Sixteen-free note withdrawn

A tryptophan on one strand of the target sits at the site considered here, among other aromatic side chains and beside loops rich in aspartate and glutamate. The target is a GCN5-like N-acetyltransferase from Halobacteriales, and the binder is a nanobody. All structures and binding changes below come from a computer model's assessment of each interface, with nothing measured.

Target sequence: MDVRFRDATQADVDRLCEVNRAAIEAVGNEQYNERQISAWKSGVDASLYPIGDAETHFLVAETDEHVIGFGWMKPEADEYFTVDVHGEITGMYVHPSAAGKGIGTRLLDKLERFAREASVDSLGLWASLNAVPFYKKCGYKTVTEQTLEYDDGTEVPVEEMKRMLD

Starting nanobody: QVQLVESGGGMVQPGGSLRLSCAASGFTFSRYPMSWVRRAPGKGPEWVSYISRSGSNTLYADSVKGRFTISRDNAKNTLYLQMNSLKPEDTALYYCARIMESFQIIDYWGQGTQVTVSS

Predicted starting complex, target first:
Amino acid sequence: MDVRFRDATQADVDRLCEVNRAAIEAVGNEQYNERQISAWKSGVDASLYPIGDAETHFLVAETDEHVIGFGWMKPEADEYFTVDVHGEITGMYVHPSAAGKGIGTRLLDKLERFAREASVDSLGLWASLNAVPFYKKCGYKTVTEQTLEYDDGTEVPVEEMKRMLD
Amino acid sequence: QVQLVESGGGMVQPGGSLRLSCAASGFTFSRYPMSWVRRAPGKGPEWVSYISRSGSNTLYADSVKGRFTISRDNAKNTLYLQMNSLKPEDTALYYCARIMESFQIIDYWGQGTQVTVSS
Repeated sequence: MDVRFRDATQADVDRLCEVNRAAIEAVGNEQYNERQISAWKSGVDASLYPIGDAETHFLVAETDEHVIGFGWMKPEADEYFTVDVHGEITGMYVHPSAAGKGIGTRLLDKLERFAREASVDSLGLWASLNAVPFYKKCGYKTVTEQTLEYDDGTEVPVEEMKRMLD
Repeated sequence: QVQLVESGGGMVQPGGSLRLSCAASGFTFSRYPMSWVRRAPGKGPEWVSYISRSGSNTLYADSVKGRFTISRDNAKNTLYLQMNSLKPEDTALYYCARIMESFQIIDYWGQGTQVTVSS
């Protein structure tokens, strides 16, 4: 699979939603039930991607045919982490058709490179339970379990994770 | 504790203007992106507008683009929504919302302020 990486543009947003929803659907029922998956998918909205935000590095992975993955990071993390972190990996999704081909690792490596270039020395993230093994293999350590609540009251467990860079 | 308090709603005629405010406390306001969300009678929540932490990036629902302007004053911990050229379809309870972008969740809401547009 020949994959290139570039900054996201506003023209990508409909495809980003498709990738996001497909990735969530592909999680299946092992870690989450159908109501939790439905709630998580229901939050996907093109208007909530911070494309063009100077405070965000938003990257897509694409083939000649279309975008197959994306992720973004903030050099300055939001306050919802329980421990001190400098920056954050805010979101990362790979289309199921490209899963298991190292695309997630390549996205993360590039986002971490942006972090290093911005003199960020640690990154936090909130991982879905299915993604925890992936982030551990990439050098992230679990800080604590967290619970997210969607509008309909559905609770989705996730893990807060952290990595020191360099 | 996190608090978000909306104000500035009221009754106006079609074509009128209102400015909504949201006072934030209990967290470092300048470190969070914020949104306005509305709930029309008999309908579920509808996202209206988004603003980044610094205010450098703003987004709008198509239904309000060109008529509404989101802004923030980080020194005063206040979020604003300037609403111009109001239509009956804009009638709703308007909420100030703090966003957790990681899972695209609204993690705190205000009580809302009612906007009613009628002739």

Residues are numbered sequentially along each chain, without an antibody numbering scheme. The starting nanobody, which the model cannot place reliably on the target, is the initial running best.

The first mutant is Tyr32Lys, in the binder's CDR1 loop, where no contacts can yet be assigned. Predicted binding is essentially unchanged, and the mutation is dropped. The placement stays uncertain, so adding a positive charge here does not by itself settle the nanobody on this acidic target.

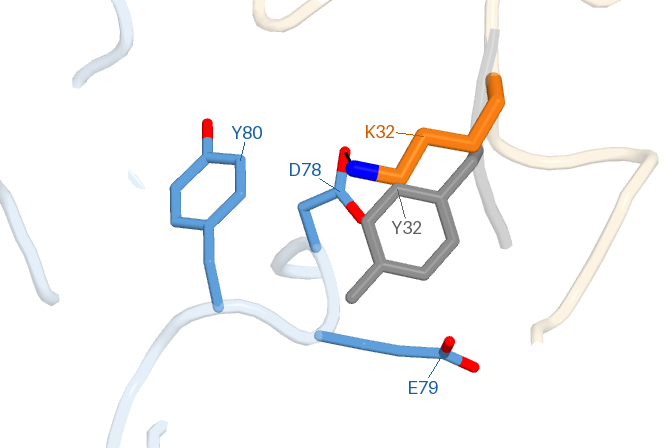
Tyr32Lys, with the old side chain in gray, the new one in orange, and target Asp78, Glu79 and Tyr80 in blue. Dashes in these pictures mark polar contacts in a single prediction; the text counts only contacts that most of the models share.

Thr28His/Ser54His changes small polar residues in CDR1 and CDR2, neither with dependable contacts. The pair is predicted to impair binding and is discarded. The complex is still too uncertain to explain why.

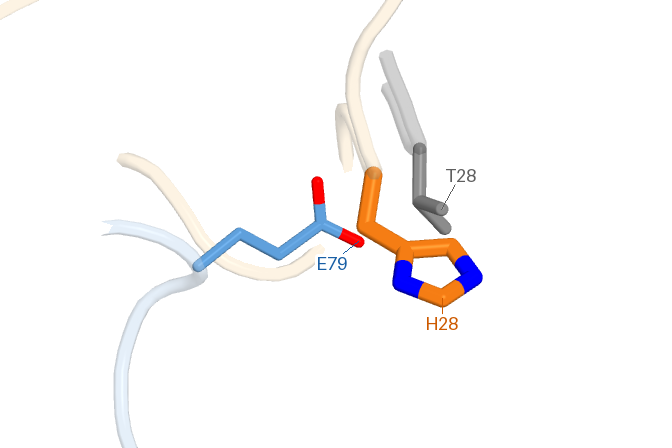
Thr28His beside target Glu79.

Ile105Arg replaces a CDR3 isoleucine whose partners are likewise unknown. Predicted binding is improved, making this the running best. A defined interface appears, with Arg105 lying against target Leu148 and Tyr150 and hydrogen bonding to the backbone of target Glu149. A polar side chain may suit this acidic neighborhood better than a purely hydrophobic one.

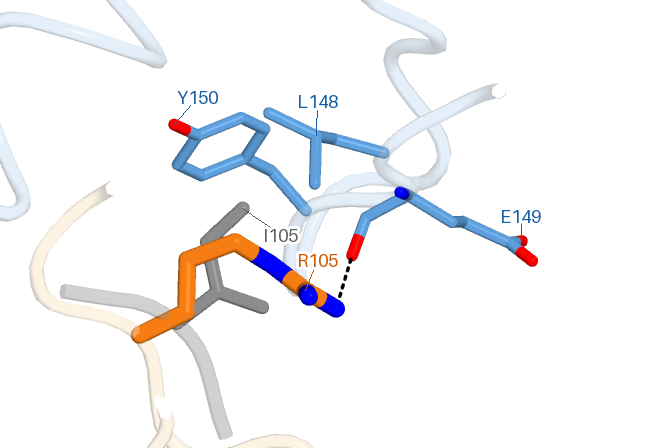
Ile105Arg with target Leu148, Glu149 and Tyr150.

Tyr50Leu/Arg105Ser replaces that arginine along with a CDR2 tyrosine that only grazes target Ser47 and Pro50. The combination is predicted to improve binding, and both mutations are kept. Leu50 and binder Pro33 now rest on target Leu48, while Ser105 stays against target Leu148 and Tyr150 without the hydrogen bond. The binder's framework residues Pro45 and Trp47 reach target Asp152 and Asp151, respectively, and some CDR1 contacts disappear. The nanobody may be settling around a better leucine-to-leucine fit, but neither mutation can be credited alone.

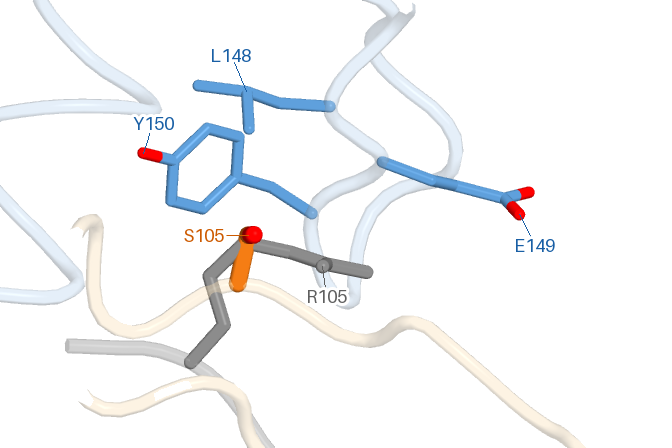
Arg105Ser with target Leu148, Glu149 and Tyr150.

Met100Asn alters a CDR3 methionine that leans on target Tyr80 and Trp126. Predicted binding is reduced, so methionine stays. Asparagine touches both rings too, but in this setting its short, polar side chain may cover them less well.

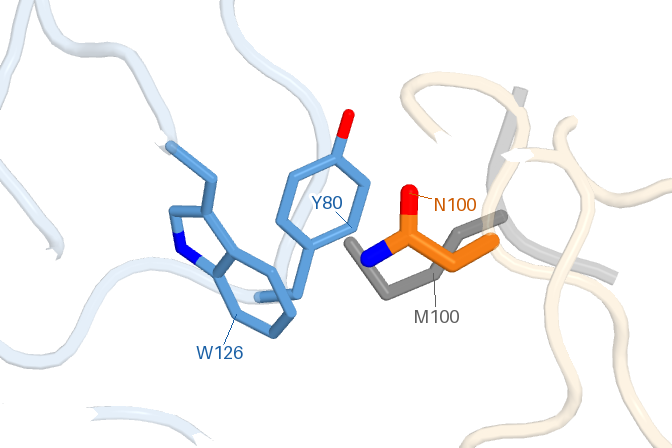
Met100Asn with target Tyr80 and Trp126.

Ser56Thr adds a methyl group to a CDR2 residue with no consistent target partner. It makes no appreciable difference to predicted binding and is not kept. Threonine also finds no partner, which probably explains the indifference.

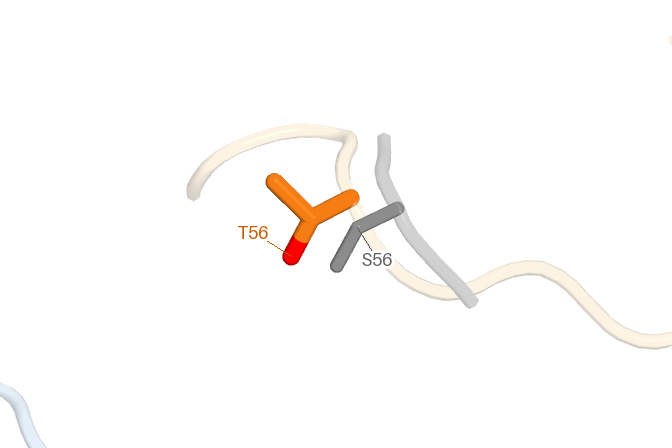
Ser56Thr, with no target residue near enough to draw.

Asp107Phe puts a ring in place of a CDR3 aspartate that just brushes target Tyr80. Predicted binding falls sharply, and the running best stands. The phenylalanine presses against target Tyr80 and Trp126, while binder Pro45 loses target Asp152. Its bulk may shift the binder, a reminder that new local contacts need not make a better interface.

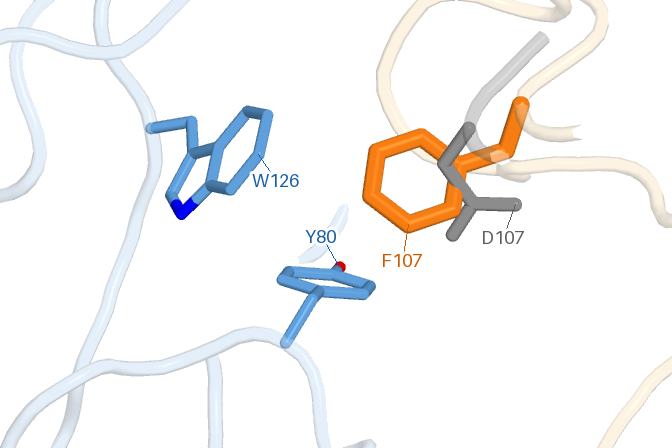
Asp107Phe with target Tyr80 and Trp126.

Phe103Ile changes a CDR3 residue surrounded by target Trp40, Trp126, Ala127, Ser128, Leu148 and Val158, with its backbone hydrogen bonded to target Tyr150. The mutation is predicted to impair binding severely and is rejected. The model can no longer place the nanobody with confidence. Isoleucine is also hydrophobic, so the pocket probably needs the size and flat shape of the ring.

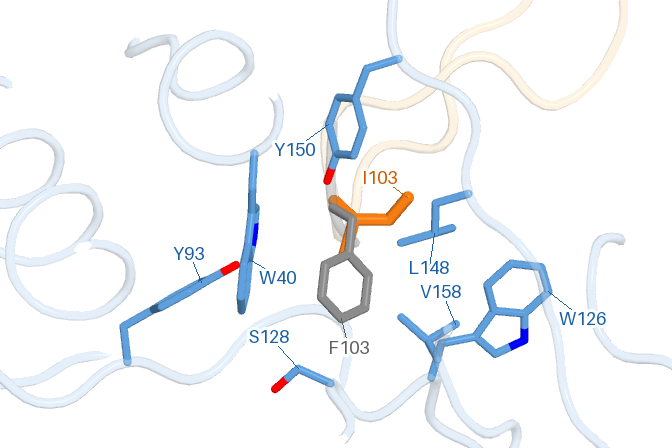
Phe103Ile among target Trp40, Tyr93, Trp126, Ser128, Leu148, Tyr150 and Val158.

Ile106His affects a CDR3 residue that pairs backbone to backbone with target Glu149 and touches target Asp151. Predicted binding is reduced, and isoleucine is retained. Histidine hydrogen bonds to Asp151, but the backbone pairing is gone, as are contacts made by binder Pro45, Trp47 and Ser105. The new bond seems a poor exchange for close alignment with the target strand.

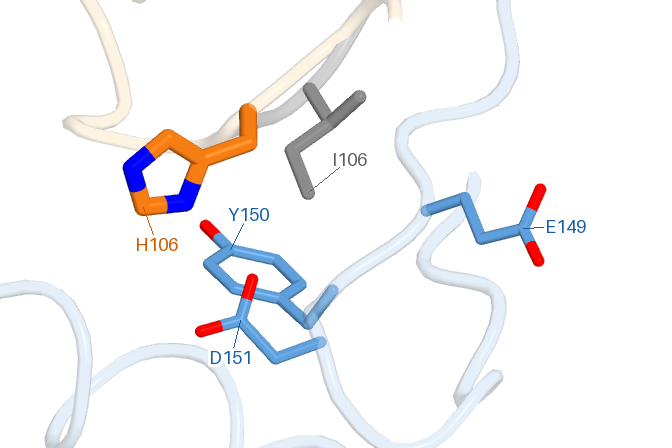
Ile106His with target Glu149, Tyr150 and Asp151.

Arg31Lys exchanges a CDR1 arginine that forms a salt bridge with target Glu76. Predicted binding is about the same, so the running best carries on. Lysine only skims target residues Glu76 through Glu79, suggesting that this salt bridge is not essential.

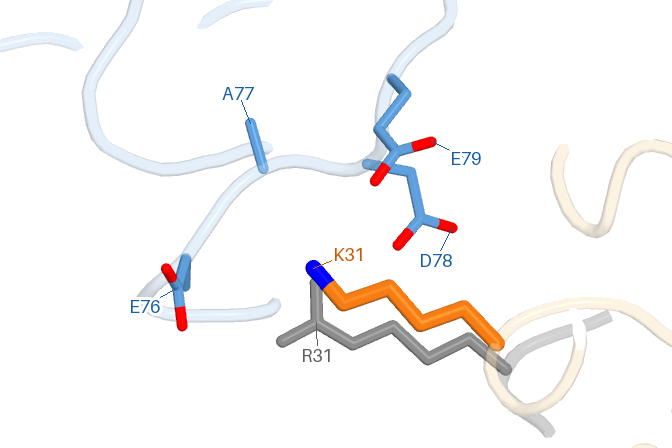
Arg31Lys with target Glu76, Ala77, Asp78 and Glu79.

Ser105Asp introduces a negative charge where the binder's serine meets target Leu148 and Tyr150. The result is a large loss of predicted binding, and serine stays. No reliable placement remains. Since arginine and serine both allow a defined interface, repulsion from nearby target Glu149 and Asp151 is a plausible cause.

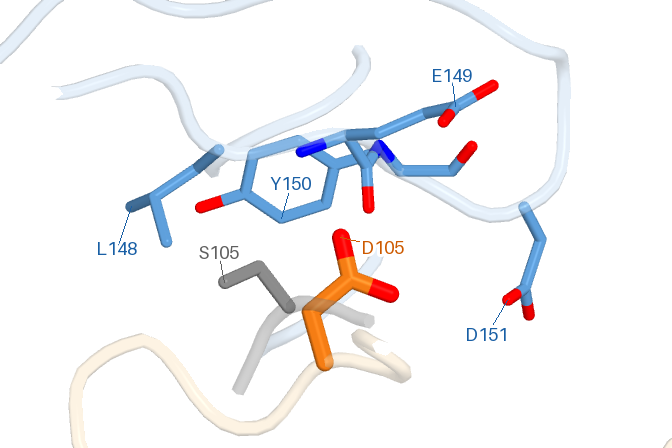
Ser105Asp with target Leu148, Glu149, Tyr150 and Asp151.

Ser56Thr/Met100Asn changes both the partnerless CDR2 serine and the methionine against target Tyr80 and Trp126. The pair is predicted to impair binding and is set aside. Thr56 makes no lasting contact, and Asn100 touches only Tyr80. The single mutants point to position 100 as the likelier source of the loss.

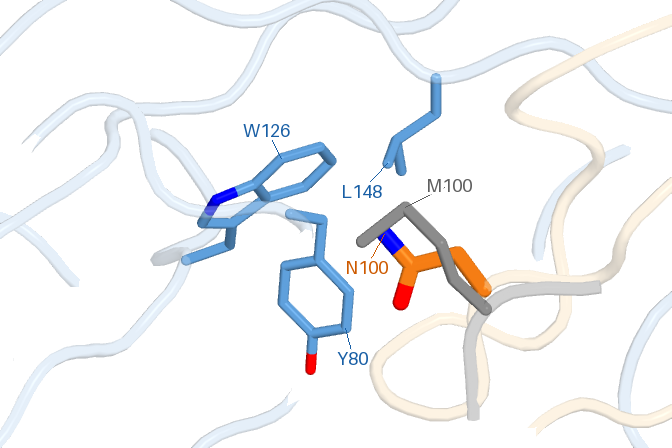
Met100Asn with target Tyr80, Trp126 and Leu148.

Leu50Tyr/Gln104Asn restores the CDR2 tyrosine and shortens a CDR3 glutamine. Leu50 touches target Leu48, while Gln104 lies along target Gly43, Val44 and Leu48 and hydrogen bonds to the backbone of target Val44 and Asp45. Predicted binding is greatly reduced, and neither mutation is kept. Both new residues still reach Leu48, but Asn104 bonds to the backbone of Gly43 instead, and binder Pro33 loses Leu48. The fit around this target leucine may be disturbed, though the two effects cannot be separated.

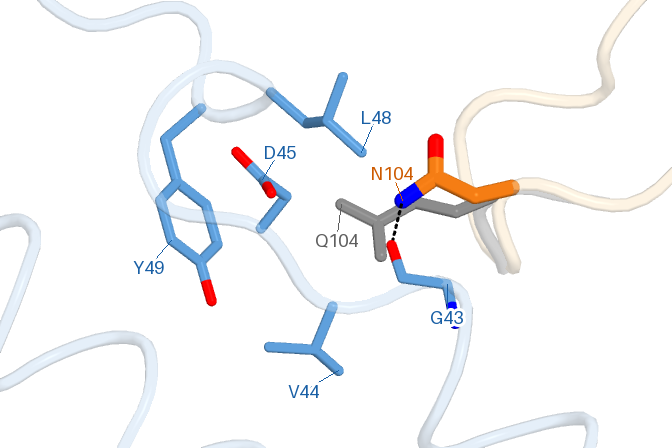
Gln104Asn with target Gly43, Val44, Asp45, Leu48 and Tyr49.

Tyr32Arg replaces the CDR1 tyrosine, which now hydrogen bonds to the backbone of target Glu79. Predicted binding holds roughly level, and tyrosine remains. Arginine makes a salt bridge with target Asp78 and some close approaches between like charges vanish, but binder Thr28 loses its hydrogen bond to Glu79. The gains and losses may cancel.

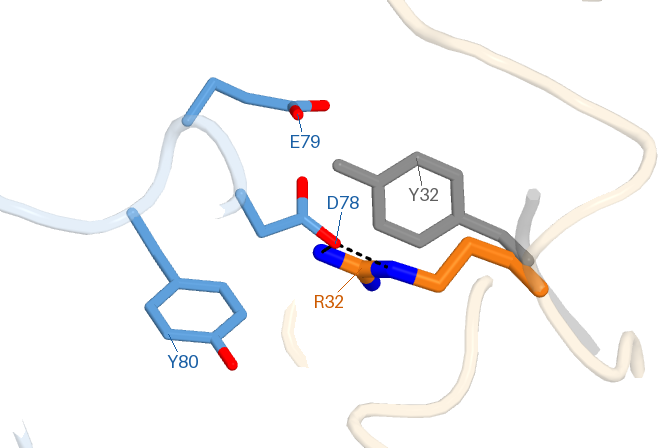
Tyr32Arg with target Asp78, Glu79 and Tyr80.

Ser54Thr/Gln104Gly changes a CDR2 serine with no stable contact and removes the glutamine side chain bonded to target Val44 and Asp45. Predicted binding is improved, and this mutant becomes the running best. Thr54 has no regular partner, Gly104 makes only glancing contact with target Gly43, Leu48 and Tyr150, and binder Pro45 gains target Asp151. Binder Ser102 and Phe103 each give up some contact, so the contacts do not readily explain the gain. Glycine may let CDR3 adopt an easier conformation, but its effect is not isolated.

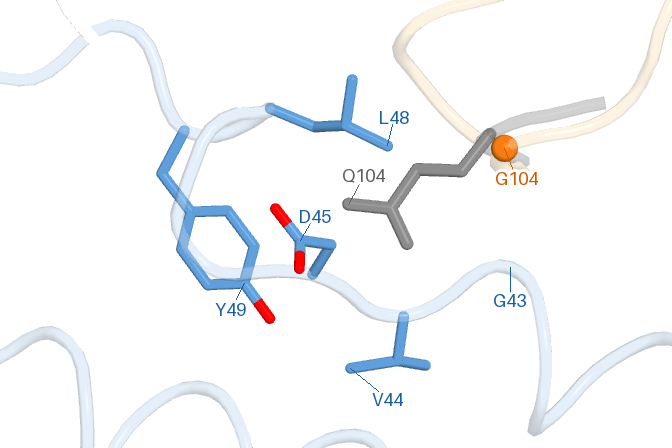
Gln104Gly with target Gly43, Val44, Asp45, Leu48 and Tyr49.

Met100Asn is made on this running best, where the methionine still lies against target Tyr80 and Trp126. It is predicted to improve binding and is carried forward. Asn100 touches Tyr80 alone, binder Asp107 gains a hydrogen bond to that tyrosine, and binder Ser102 regains one to the backbone of target Thr90. Binder Glu101 also no longer sits close to the like charge of target Asp78. The same mutation lowers predicted binding in the earlier background, so its value depends on Ser54Thr/Gln104Gly, perhaps because a more flexible loop can rearrange around the smaller residue.

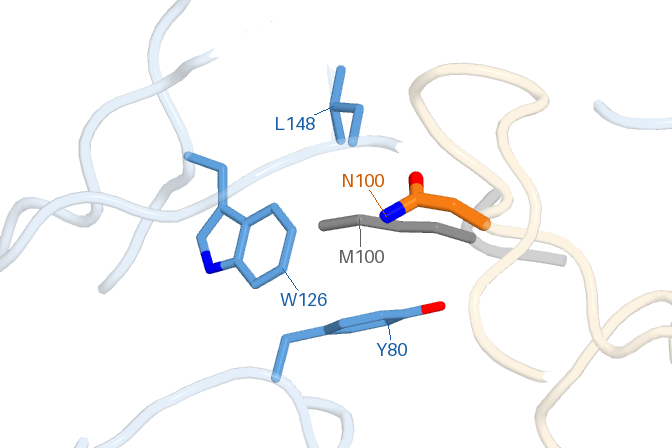
Met100Asn beside target Tyr80, Trp126 and Leu148.

The best design overall is Tyr50Leu/Ser54Thr/Met100Asn/Gln104Gly/Ile105Ser. Its predicted binding is far better than that of the starting nanobody, and its interface is modelled with confidence.

Final nanobody: QVQLVESGGGMVQPGGSLRLSCAASGFTFSRYPMSWVRRAPGKGPEWVSLISRTGSNTLYADSVKGRFTISRDNAKNTLYLQMNSLKPEDTALYYCARINESFGSIDYWGQGTQVTVSS

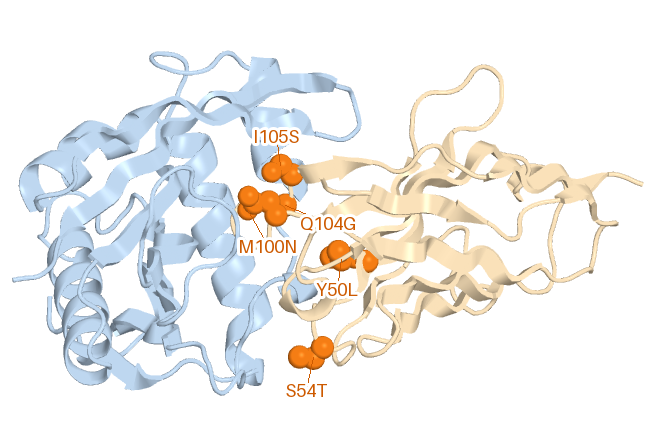
The whole final complex, with the target in pale blue, the binder in pale orange, and side chains that differ from the start as orange spheres.

The predictions favor a binder whose CDR3 carries the interface. They favor an aromatic Phe103 in the pocket of target Trp40, Trp126, Leu148 and Val158, a small neutral Ser105 against target Leu148 and Tyr150, and an Ile106 that preserves backbone pairing with target Glu149. Binder Pro33, Leu50 and Ile99 form a hydrophobic cluster around target Leu48. CDR1 meets the acidic loop from target Glu76 to Glu79, where the basic replacements tried at binder positions 31 and 32 make little difference.

Glycine at binder position 104 is favored in company with Thr54, and asparagine at 100 beats methionine only once that pair is present. The predictions argue against losing the ring at 103, and against a negative charge at 105, histidine at 106, a bulky aromatic at 107, or Tyr50 combined with Asn104.